Refining a nanobody against a SiaC family protein

The target, a SiaC family regulatory phosphoprotein domain-containing protein from Marivirga: MFRMSGTHQRPTVVIDIEKGFFEISGSSIPENPMDVFTPIFDHLNRYMEDPCPVTELHFRLDYFNTSTSKLMLDMIHKMESIKEQNGKDVKIKWFYREADDDMMEIGEDFANLCRLPIEIIPYS

The starting binder, a nanobody: EVQLVESGGGLVQAGGSLRLSCAASGSIADDDLLGWYRQAPGKQRVVVASILTGGYTLYSNSVKGRFTISRDNAKNTVYLQMNSLKPEDTAVYYCWLFADIRGFYWGQGTQVTVSS

Folding the sequences together gives this model.
Amino acid sequence: MFRMSGTHQRPTVVIDIEKGFFEISGSSIPENPMDVFTPIFDHLNRYMEDPCPVTELHFRLDYFNTSTSKLMLDMIHKMESIKEQNGKDVKIKWFYREADDDMMEIGEDFANLCRLPIEIIPYS
Amino acid sequence: EVQLVESGGGLVQAGGSLRLSCAASGSIADDDLLGWYRQAPGKQRVVVASILTGGYTLYSNSVKGRFTISRDNAKNTVYLQMNSLKPEDTAVYYCWLFADIRGFYWGQGTQVTVSS
């Protein structure tokens, strides 16, 4: 279990490699984006060597900057390689606040670049 | 705003090679993400190759060892070198560029047809 507690600039991150669960939530506008993402990618890269039968990736962000968006696409592409390389199931969920049409549309833009379906889910 | 134009597609015999080019209308930054996907008629689109953060490359199993993605930022161009082509590679190939939160860009595609 890996947990990074969020701030107003850094996301909350939860990684449970025993359950195959990855979640990024809150706000992500870090001044040093690799301070946030290096540990995430270290865990993900190691996890990809022996993934669980089902892997879940959840995005639950209120806002984020360009550097975060690029690293999120990296994560999605690595998740897709789990399905392709290992034949294991991967579920990607994009949560957005019901009134946030921009966040919904960004989630749909990511889905258009991805082979795996991304479930776009409103919440209140 | 960036426009992408693919070129280099065409008809080729199985075992042959093609090099696809994707010209961007603006500058490609070192930290921009890039890739190619393809779509055969009546099929879902398939990711082919990507250049990710730090220059890390990913390839689908079906093209590993045969295709090479590269970038030339001085020419604002992304390439896909396709060797040992198979009829299964027949598809429309699209490049994409991810530059910012709402900056997903992709082109109109270029047709690749591989005859047996």

The site lay mostly on the target's helices. It included hydrophobic residues such as Met34, Phe41, Leu71, Leu73, Phe110 and Leu113, interspersed with polar ones such as Lys70, Asp74, His77, Lys78 and Asp109. All structures and changes in binding described here were computed, not measured. Numbering runs sequentially along each chain and follows no antibody scheme. Mutations were always in the binder, and each candidate was built on, and compared with, the best design so far.

The first candidate had serine in place of Gly55, in CDR2. The starting design had no reliable binding pose, so the glycine had no known contacts. The model predicted greatly improved binding, and this became the best design so far. Ser55 made no lasting contact with the target, so the contacts do not explain the gain. Serine is less flexible than glycine and may have steadied the loop.

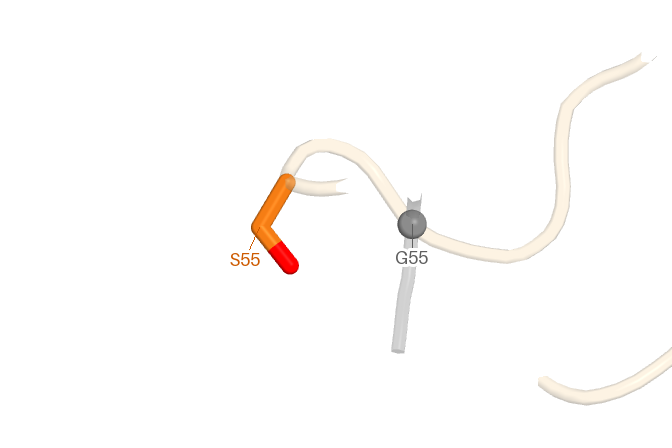
Serine in place of Gly55, with the old binder overlaid on the new pose and no target residue near enough to draw; close-ups show old side chains in gray, new ones in orange and target residues in blue. In every panel, a dashed line is a polar contact in that particular model; the description keeps to bonds found in a majority of the models.

Next came threonine in place of Leu58, a CDR2 residue that rested against the target's Phe41, Asp74 and Lys78. With this mutation, binding would probably be compromised, so leucine stayed. Thr58 only grazed Asp74 and Lys78, and the backbone of the binder's Tyr59 lost a hydrogen bond to Lys78. Threonine was probably too short to reach these partners well.

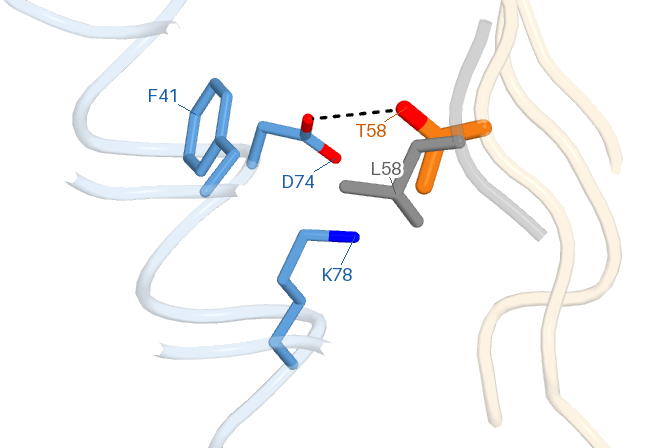
Threonine in place of Leu58, beside target Phe41, Asp74 and Lys78.

Another CDR2 candidate put arginine in place of Tyr56, whose ring lay against the target's Met34 and Phe41. The computed verdict on binding was strongly unfavorable, and the mutation was dropped. No reliable pose remained. A flexible, charged side chain was presumably a poor substitute for an aromatic ring on this hydrophobic patch.

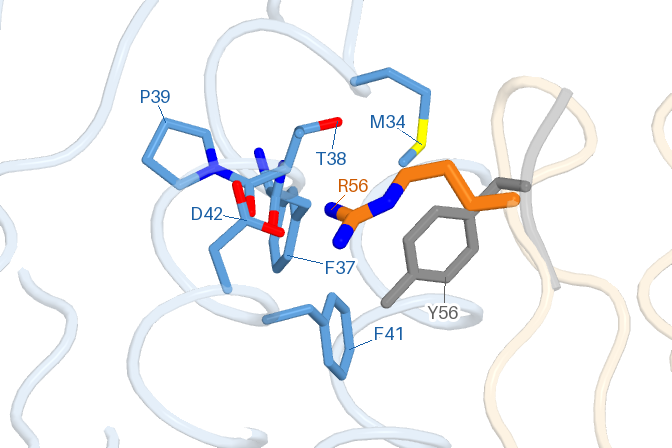
Arginine in place of Tyr56, overlaid on the earlier pose near target Met34, Phe37 and Phe41.

One candidate combined serine in place of Asp31, leucine in place of Ser50, glutamate in place of Leu58 and isoleucine in place of Phe98. Asp31, in CDR1, formed a salt bridge and a backbone hydrogen bond with the target's Lys70, and Ser50, in CDR2, hydrogen-bonded to Asp74. Leu58 touched Phe41, Asp74 and Lys78, while Phe98, in CDR3, touched Ser69, Lys70 and Leu73. The model predicted severely impaired binding, and the set was discarded. The pose became uncertain. Removing polar partners and placing a negative charge near Asp74 could both have contributed.

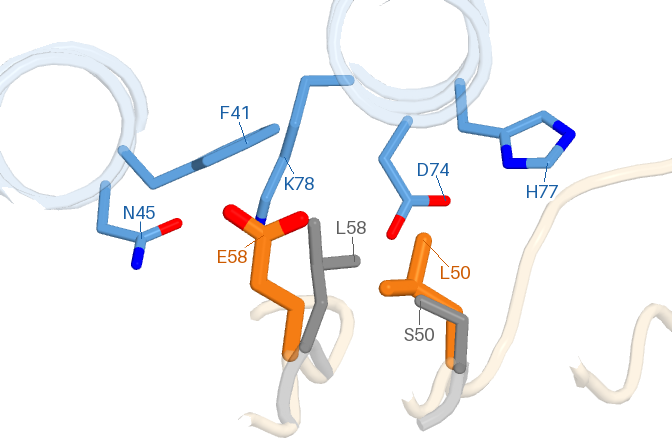
Glutamate in place of Leu58 and leucine in place of Ser50, overlaid on the earlier pose near target Phe41, Asp74 and Lys78.

Valine in place of Tyr56 was then paired with valine in place of Ile101. The tyrosine covered the target's Met34 and Phe41, and the isoleucine, in CDR3, met Asp109, Phe110 and Leu113. Binding would probably suffer badly, and neither mutation was kept. The model found no dependable pose. Both side chains shrank, but losing a whole ring was plausibly more disruptive than losing one carbon.

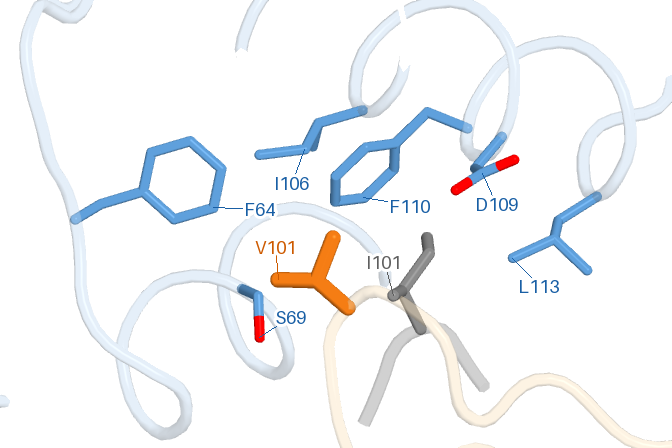
Valine in place of Ile101, near target Asp109, Phe110 and Leu113.

The following candidate had glycine in place of Thr53, a CDR2 residue without lasting target contact, and phenylalanine in place of Tyr56, the ring on the target's Met34 and Phe41. The predicted effect on binding was favorable, making this the best design so far. Phe56 kept both contacts and added Leu71, while Gly53 made none. A ring without a hydroxyl may suit this nonpolar patch better, although the glycine could also have helped by altering the loop.

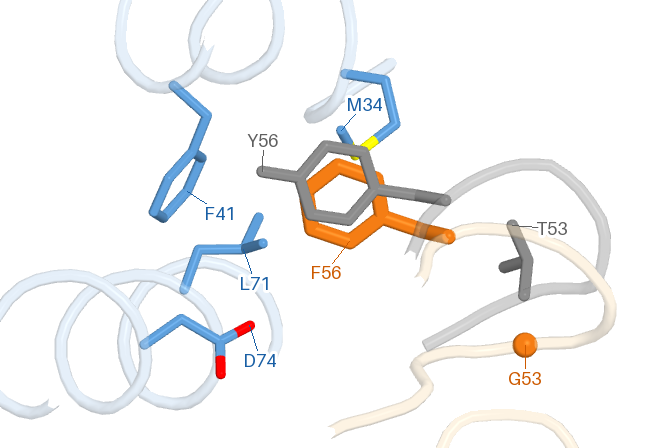
Phenylalanine in place of Tyr56 and glycine in place of Thr53, with target Met34, Phe41, Leu71 and Asp74.

CDR3 then received leucine in place of Phe98, lysine in place of Ile101, tyrosine in place of Arg102 and tryptophan in place of Phe104. On the target, Phe98 touched Ser69, Lys70 and Leu73, and Ile101 touched Asp109, Phe110 and Leu113. Arg102 formed a salt bridge with Asp109, and Phe104 leaned on Leu113. Modelling indicated much weaker binding, so the set was rejected. No pose could be trusted. The mutations removed a charge pair and reshaped the hydrophobic contacts at once, leaving the cause unresolved.

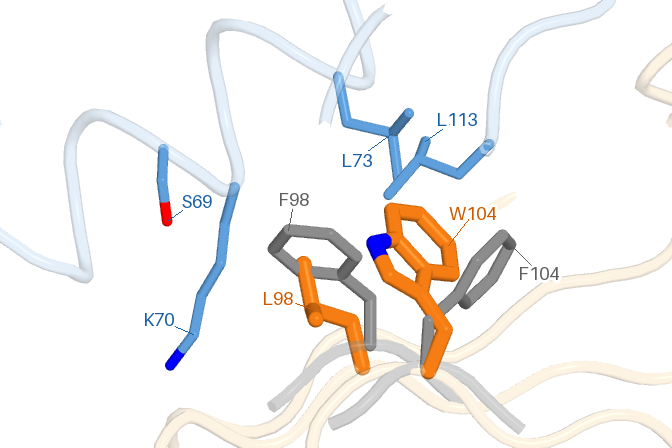
Tryptophan in place of Phe104 and leucine in place of Phe98, overlaid on the earlier pose near target Ser69, Lys70, Leu73 and Leu113.

Glutamine in place of Leu33 came together with tyrosine in place of Ser50. Leu33, in CDR1, lay against the target's Lys70 and Asp74, and Ser50 hydrogen-bonded to that same aspartate. Binding would be expected to fall sharply, and both were left behind. There was no reliable pose. Tyrosine retains a hydroxyl but may have been too bulky for the serine's space, and glutamine gave up nonpolar surface.

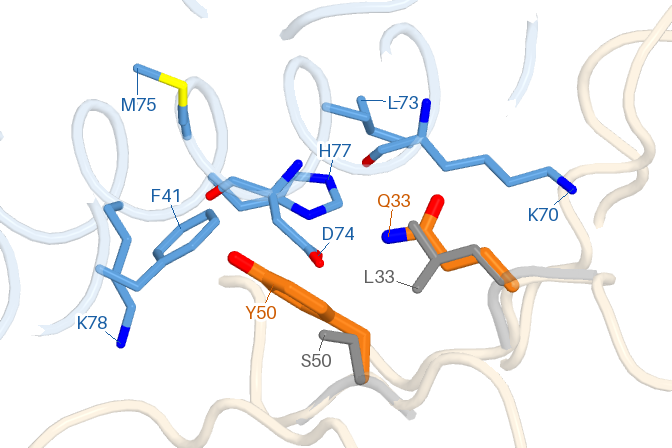
Glutamine in place of Leu33 and tyrosine in place of Ser50, overlaid on the earlier pose near target Lys70, Asp74 and His77.

Another pair was isoleucine in place of Leu33, which touched the target's Lys70 and Asp74, and arginine in place of Leu58, which now touched Phe41 and Asp74. The prediction for binding was strongly unfavorable, and both leucines remained. The pose was again uncertain. Isoleucine branches nearer the backbone and may have fitted differently, while arginine brought a long, positive side chain close to the target's Lys78.

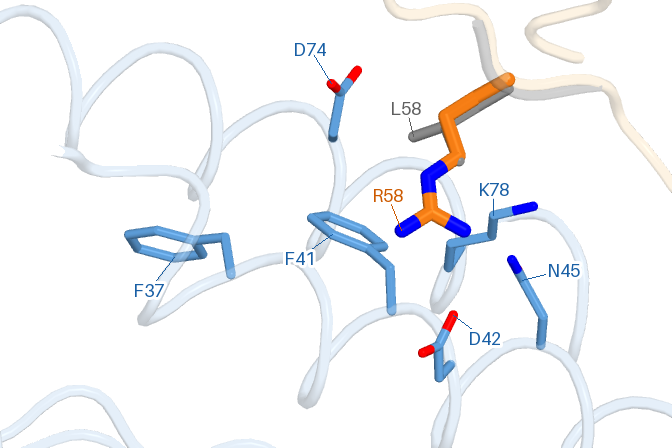
Arginine in place of Leu58, overlaid on the earlier pose near target Phe41, Asp74 and Lys78.

Asparagine in place of Leu58 was tried with valine in place of Ile101. The leucine met the target's Phe41 and Asp74, and the isoleucine met Asp109, Phe110 and Leu113. The model predicted essentially unaltered binding, so the best design so far stood. Asn58 touched Phe41 and Lys78 and hydrogen-bonded to both Asp74 and Lys78, as an amide can by acting as donor and acceptor. Val101 kept the isoleucine's partners. Its apparent tolerance here suggested that Val56 had been the problem in the earlier valine pair.

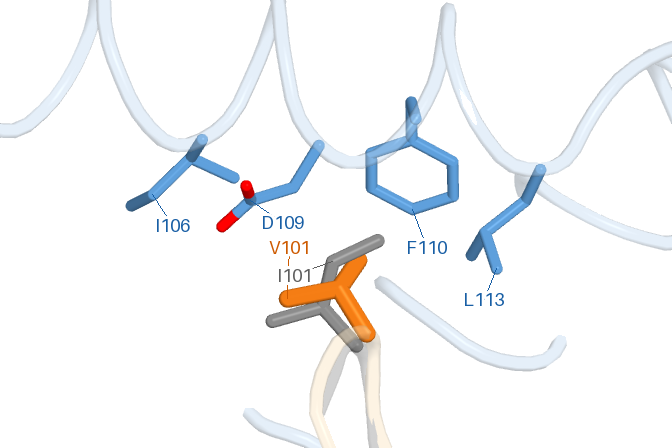
Valine in place of Ile101, among target Ile106, Asp109, Phe110 and Leu113.

The same positions then took tryptophan in place of Leu58 and tryptophan in place of Ile101, replacing side chains that lay on the target's Phe41 and Asp74 and on its Asp109, Phe110 and Leu113, respectively. Binding would probably be weakened, and the pair was not adopted. Trp58 hydrogen-bonded to Asn45 and touched Met48, Lys78 and Ser81, while Trp101 reached Phe64, Ser69, Ile106, Asp109 and Phe110. However, the binder's Leu33 and Ser50 lost Asp74, and its Leu52 lost Leu71. The added bulk may have pushed the binder off these central contacts.

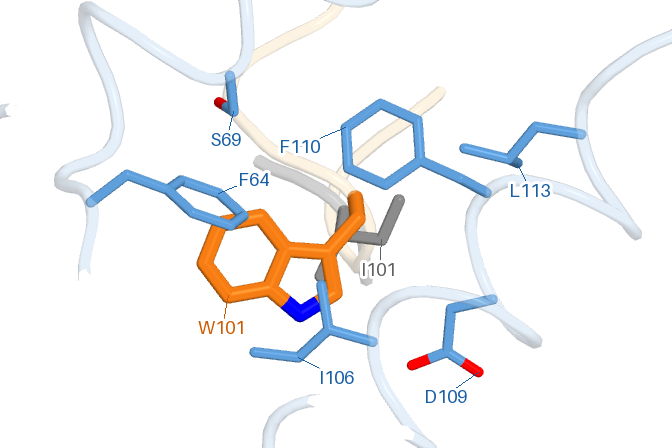
Tryptophan in place of Ile101, with target Phe64, Ser69, Ile106, Asp109, Phe110 and Leu113.

A CDR3 candidate carried valine in place of Phe98, proline in place of Ala99, serine in place of Asp100 and histidine in place of Phe104. Phe98 lay on the target's Ser69, Lys70 and Leu73, and Phe104 on Leu113. Ala99 brushed Thr66 and Lys70, and Asp100 brushed Thr66. The computed effect on binding was highly unfavorable, and the set was dropped. Val98 only grazed Lys70 and Leu73, Ser100 grazed Lys70, and the binder's Ile101 lost Asp109. Pro99 made a backbone hydrogen bond to Lys70 and His104 still touched Leu113, but these perhaps could not offset the missing ring at position 98.

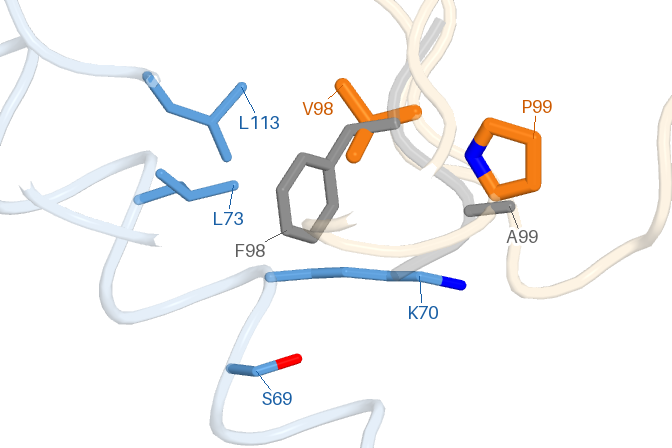
Valine in place of Phe98 and proline in place of Ala99, near target Ser69, Lys70, Leu73 and Leu113.

Next were tyrosine in place of Leu33 and tyrosine in place of Phe98. Both original residues touched the target's Lys70, with Leu33 also on Asp74 and Phe98 on Ser69 and Leu73. The model predicted greatly impaired binding, and neither was retained. No dependable pose emerged. A ring at position 33 or an extra hydroxyl at position 98 may have crowded this closely fitted region.

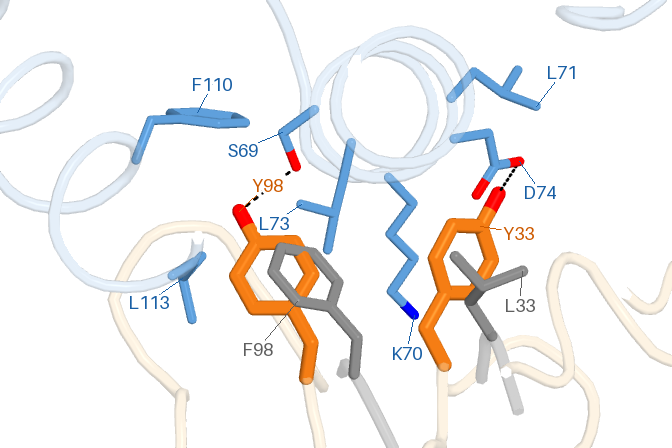
Tyrosine in place of both Phe98 and Leu33, near target Ser69, Lys70, Leu73 and Asp74.

Tyrosine in place of Leu58, the neighbor of the target's Phe41 and Asp74, was tested alone. With it, binding would probably be severely compromised, so leucine stayed. Tyr58 touched Lys78 and hydrogen-bonded to Ser81 but left both of the leucine's partners, and the binder's Tyr59 lost its backbone bond to Lys78. As with tryptophan, a large ring here seemed unable to settle beside Asp74.

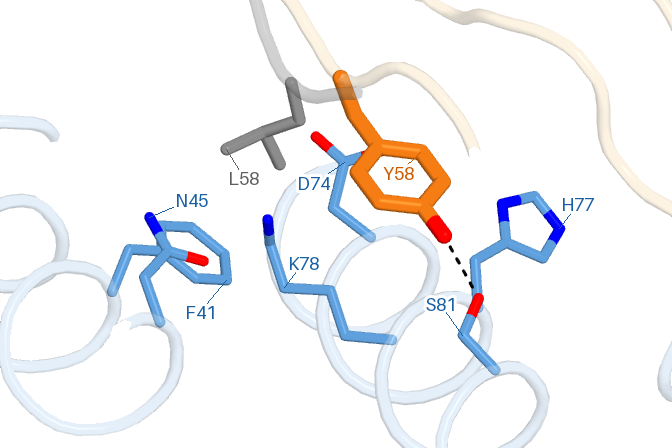
Tyrosine in place of Leu58, with target Phe41, Asp74, Lys78 and Ser81.

The next candidate brought together valine in place of Ile28, asparagine in place of Leu58, tryptophan in place of Ile101 and asparagine in place of Gly103. Ile28, in CDR1, and Gly103, in CDR3, had no lasting target contacts. Leu58 touched the target's Phe41 and Asp74, and Ile101 its Asp109, Phe110 and Leu113. The predicted effect on binding was favorable, and all four entered the best design so far.

Asn58 hydrogen-bonded to Asp74 and Lys78, and Trp101 spread across Phe64, Ser69, Ile106, Asp109 and Phe110, while Val28 and Asn103 made no lasting contact. Elsewhere, the binder's Gln44 gained a hydrogen bond to Arg115, Leu52 reached Lys70 and Trp96 reached Leu73. Tyr59 lost its bond to Lys78, which therefore appeared dispensable. No single mutation could be credited, but the result suggested that Trp58 had been the liability in the earlier tryptophan pair.

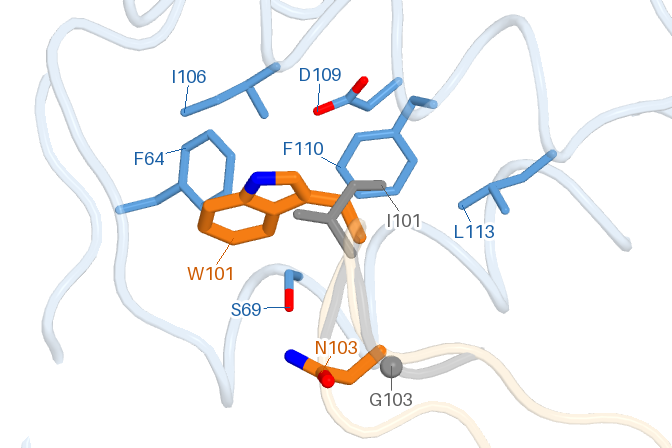
Tryptophan in place of Ile101 and asparagine in place of Gly103, near target Phe64, Ile106, Asp109 and Phe110.

Then came methionine in place of the binder's Leu34, serine in place of Gly53, proline in place of Gly54 and valine in place of Trp101. Only the tryptophan had steady contacts, with the target's Phe64, Ser69, Ile106, Asp109 and Phe110. The model predicted little change in binding, and the set was not carried forward. Val101 touched Asp109, Phe110 and Leu113, and the other new residues made no lasting contact. Position 101 apparently accepted small or large hydrophobic side chains, unless the accompanying mutations masked a cost.

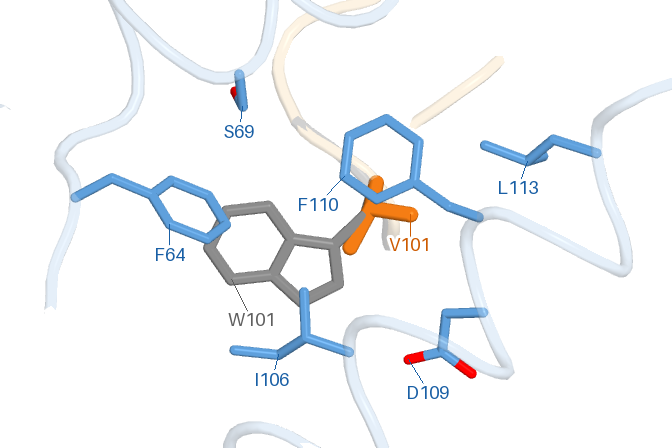
Valine in place of Trp101, with target Phe64, Ile106, Asp109, Phe110 and Leu113.

A further candidate had leucine in place of Asp31, tryptophan in place of Leu33, arginine in place of Trp96 and isoleucine in place of Ala99. Asp31 paired with the target's Lys70, and Leu33 touched Lys70, Leu73 and Asp74. In CDR3, Trp96 lay on Leu73 and His77, and Ala99 skimmed Thr66, Ser69 and Lys70. Binding would probably be far weaker, and the set was rejected. The pose became unreliable, plausibly through some mix of a lost salt bridge, crowding and a new charge beside Leu73.

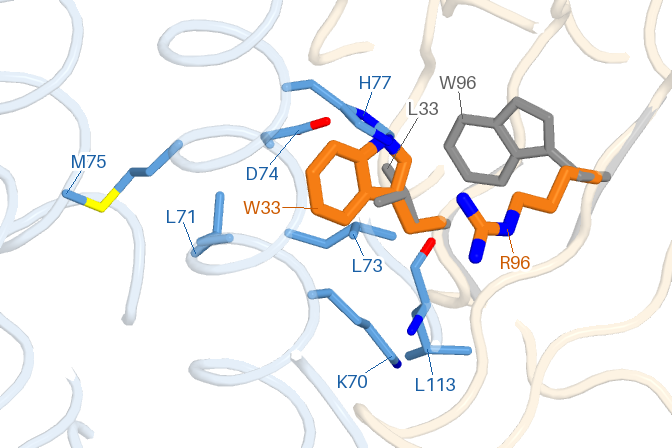
Tryptophan in place of Leu33 and arginine in place of Trp96, overlaid on the earlier pose near target Lys70, Leu73, Asp74 and His77.

Proline in place of Ser50 was combined with valine in place of Phe56, leucine in place of Phe98 and leucine in place of Phe104. Ser50 hydrogen-bonded to the target's Asp74, and Phe56 covered Met34, Phe41 and Leu71. Phe98 now spanned Ser69, Lys70, Leu73, Phe110 and Leu113, the last shared with Phe104. The computed verdict on binding was strongly unfavorable, and none was kept. No credible pose was found. Smaller aliphatic side chains probably could not replace three rings, and proline offered Asp74 no hydrogen bond.

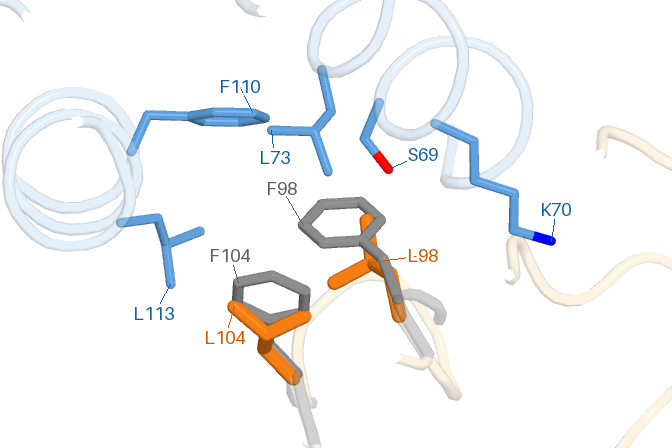
Leucine in place of both Phe98 and Phe104, overlaid on the earlier pose near target Lys70, Leu73, Phe110 and Leu113.

Another candidate had proline in place of Leu52, a CDR2 residue resting on the target's Lys70 and Leu71. The model predicted impaired binding, and leucine was retained. Pro52 made no lasting contact. The binder's Leu33 also lost Leu73 and Asp74, and Asn58 lost its hydrogen bond to Lys78, suggesting that proline both removed packing surface and disturbed the neighboring structure.

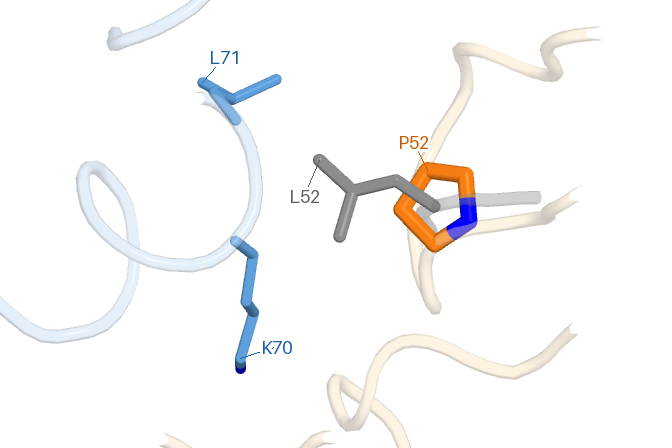
Proline in place of Leu52, beside target Lys70 and Leu71.

The best design overall differed from the start by Val28, Gly53, Ser55, Phe56, Asn58, Trp101 and Asn103. It had a confidently modelled interface and far better predicted binding.

Its sequence: EVQLVESGGGLVQAGGSLRLSCAASGSVADDDLLGWYRQAPGKQRVVVASILGGSFTNYSNSVKGRFTISRDNAKNTVYLQMNSLKPEDTAVYYCWLFADWRNFYWGQGTQVTVSS

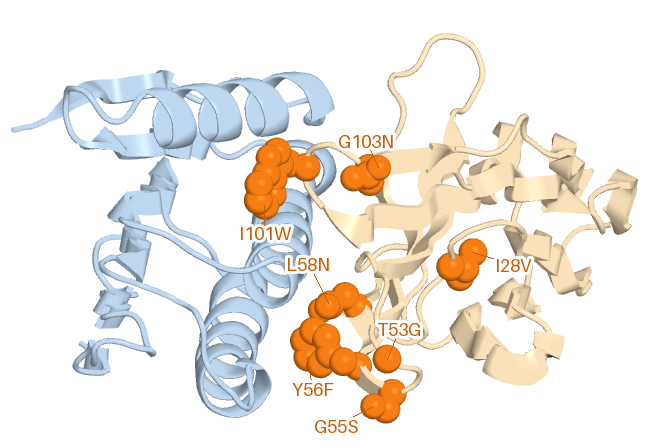
The whole final complex, with the target in pale blue, the binder in pale orange and side chains that differ from the start as orange spheres.

The predictions favored a binder that covered the target's hydrophobic patches while pairing with the charges between them. At binder position 56 they favored an aromatic ring, with phenylalanine lying on Met34, Phe41 and Leu71. Leu33, Leu52, Trp96 and Phe98 enclosed the target's helix from Ser69 to His77, Phe104 covered Leu113, and position 101 suited hydrophobic side chains of several sizes near Phe110. Among polar partners, the favored design offered Asp31 to Lys70, Ser50 to Asp74, Asn58 to Asp74 and Lys78, and Arg102 to Glu105 and Asp109. The framework took part too, with Tyr37 and Val47 on the target's His77, Gln44 and Arg45 on Arg115, and Val46 on Glu84. Serine was preferred to glycine at position 55 despite making no lasting contact.

The predictions argued against arginine at binder position 56, proline at 52, and threonine or large rings at 58, where leucine or asparagine served. Every candidate that altered Asp31, Leu33, Ser50 or Phe98 had far weaker predicted binding. Those residues were only ever changed alongside others, so their individual importance remained uncertain, but the predictions favored leaving that group around the target's Lys70 and Asp74 intact.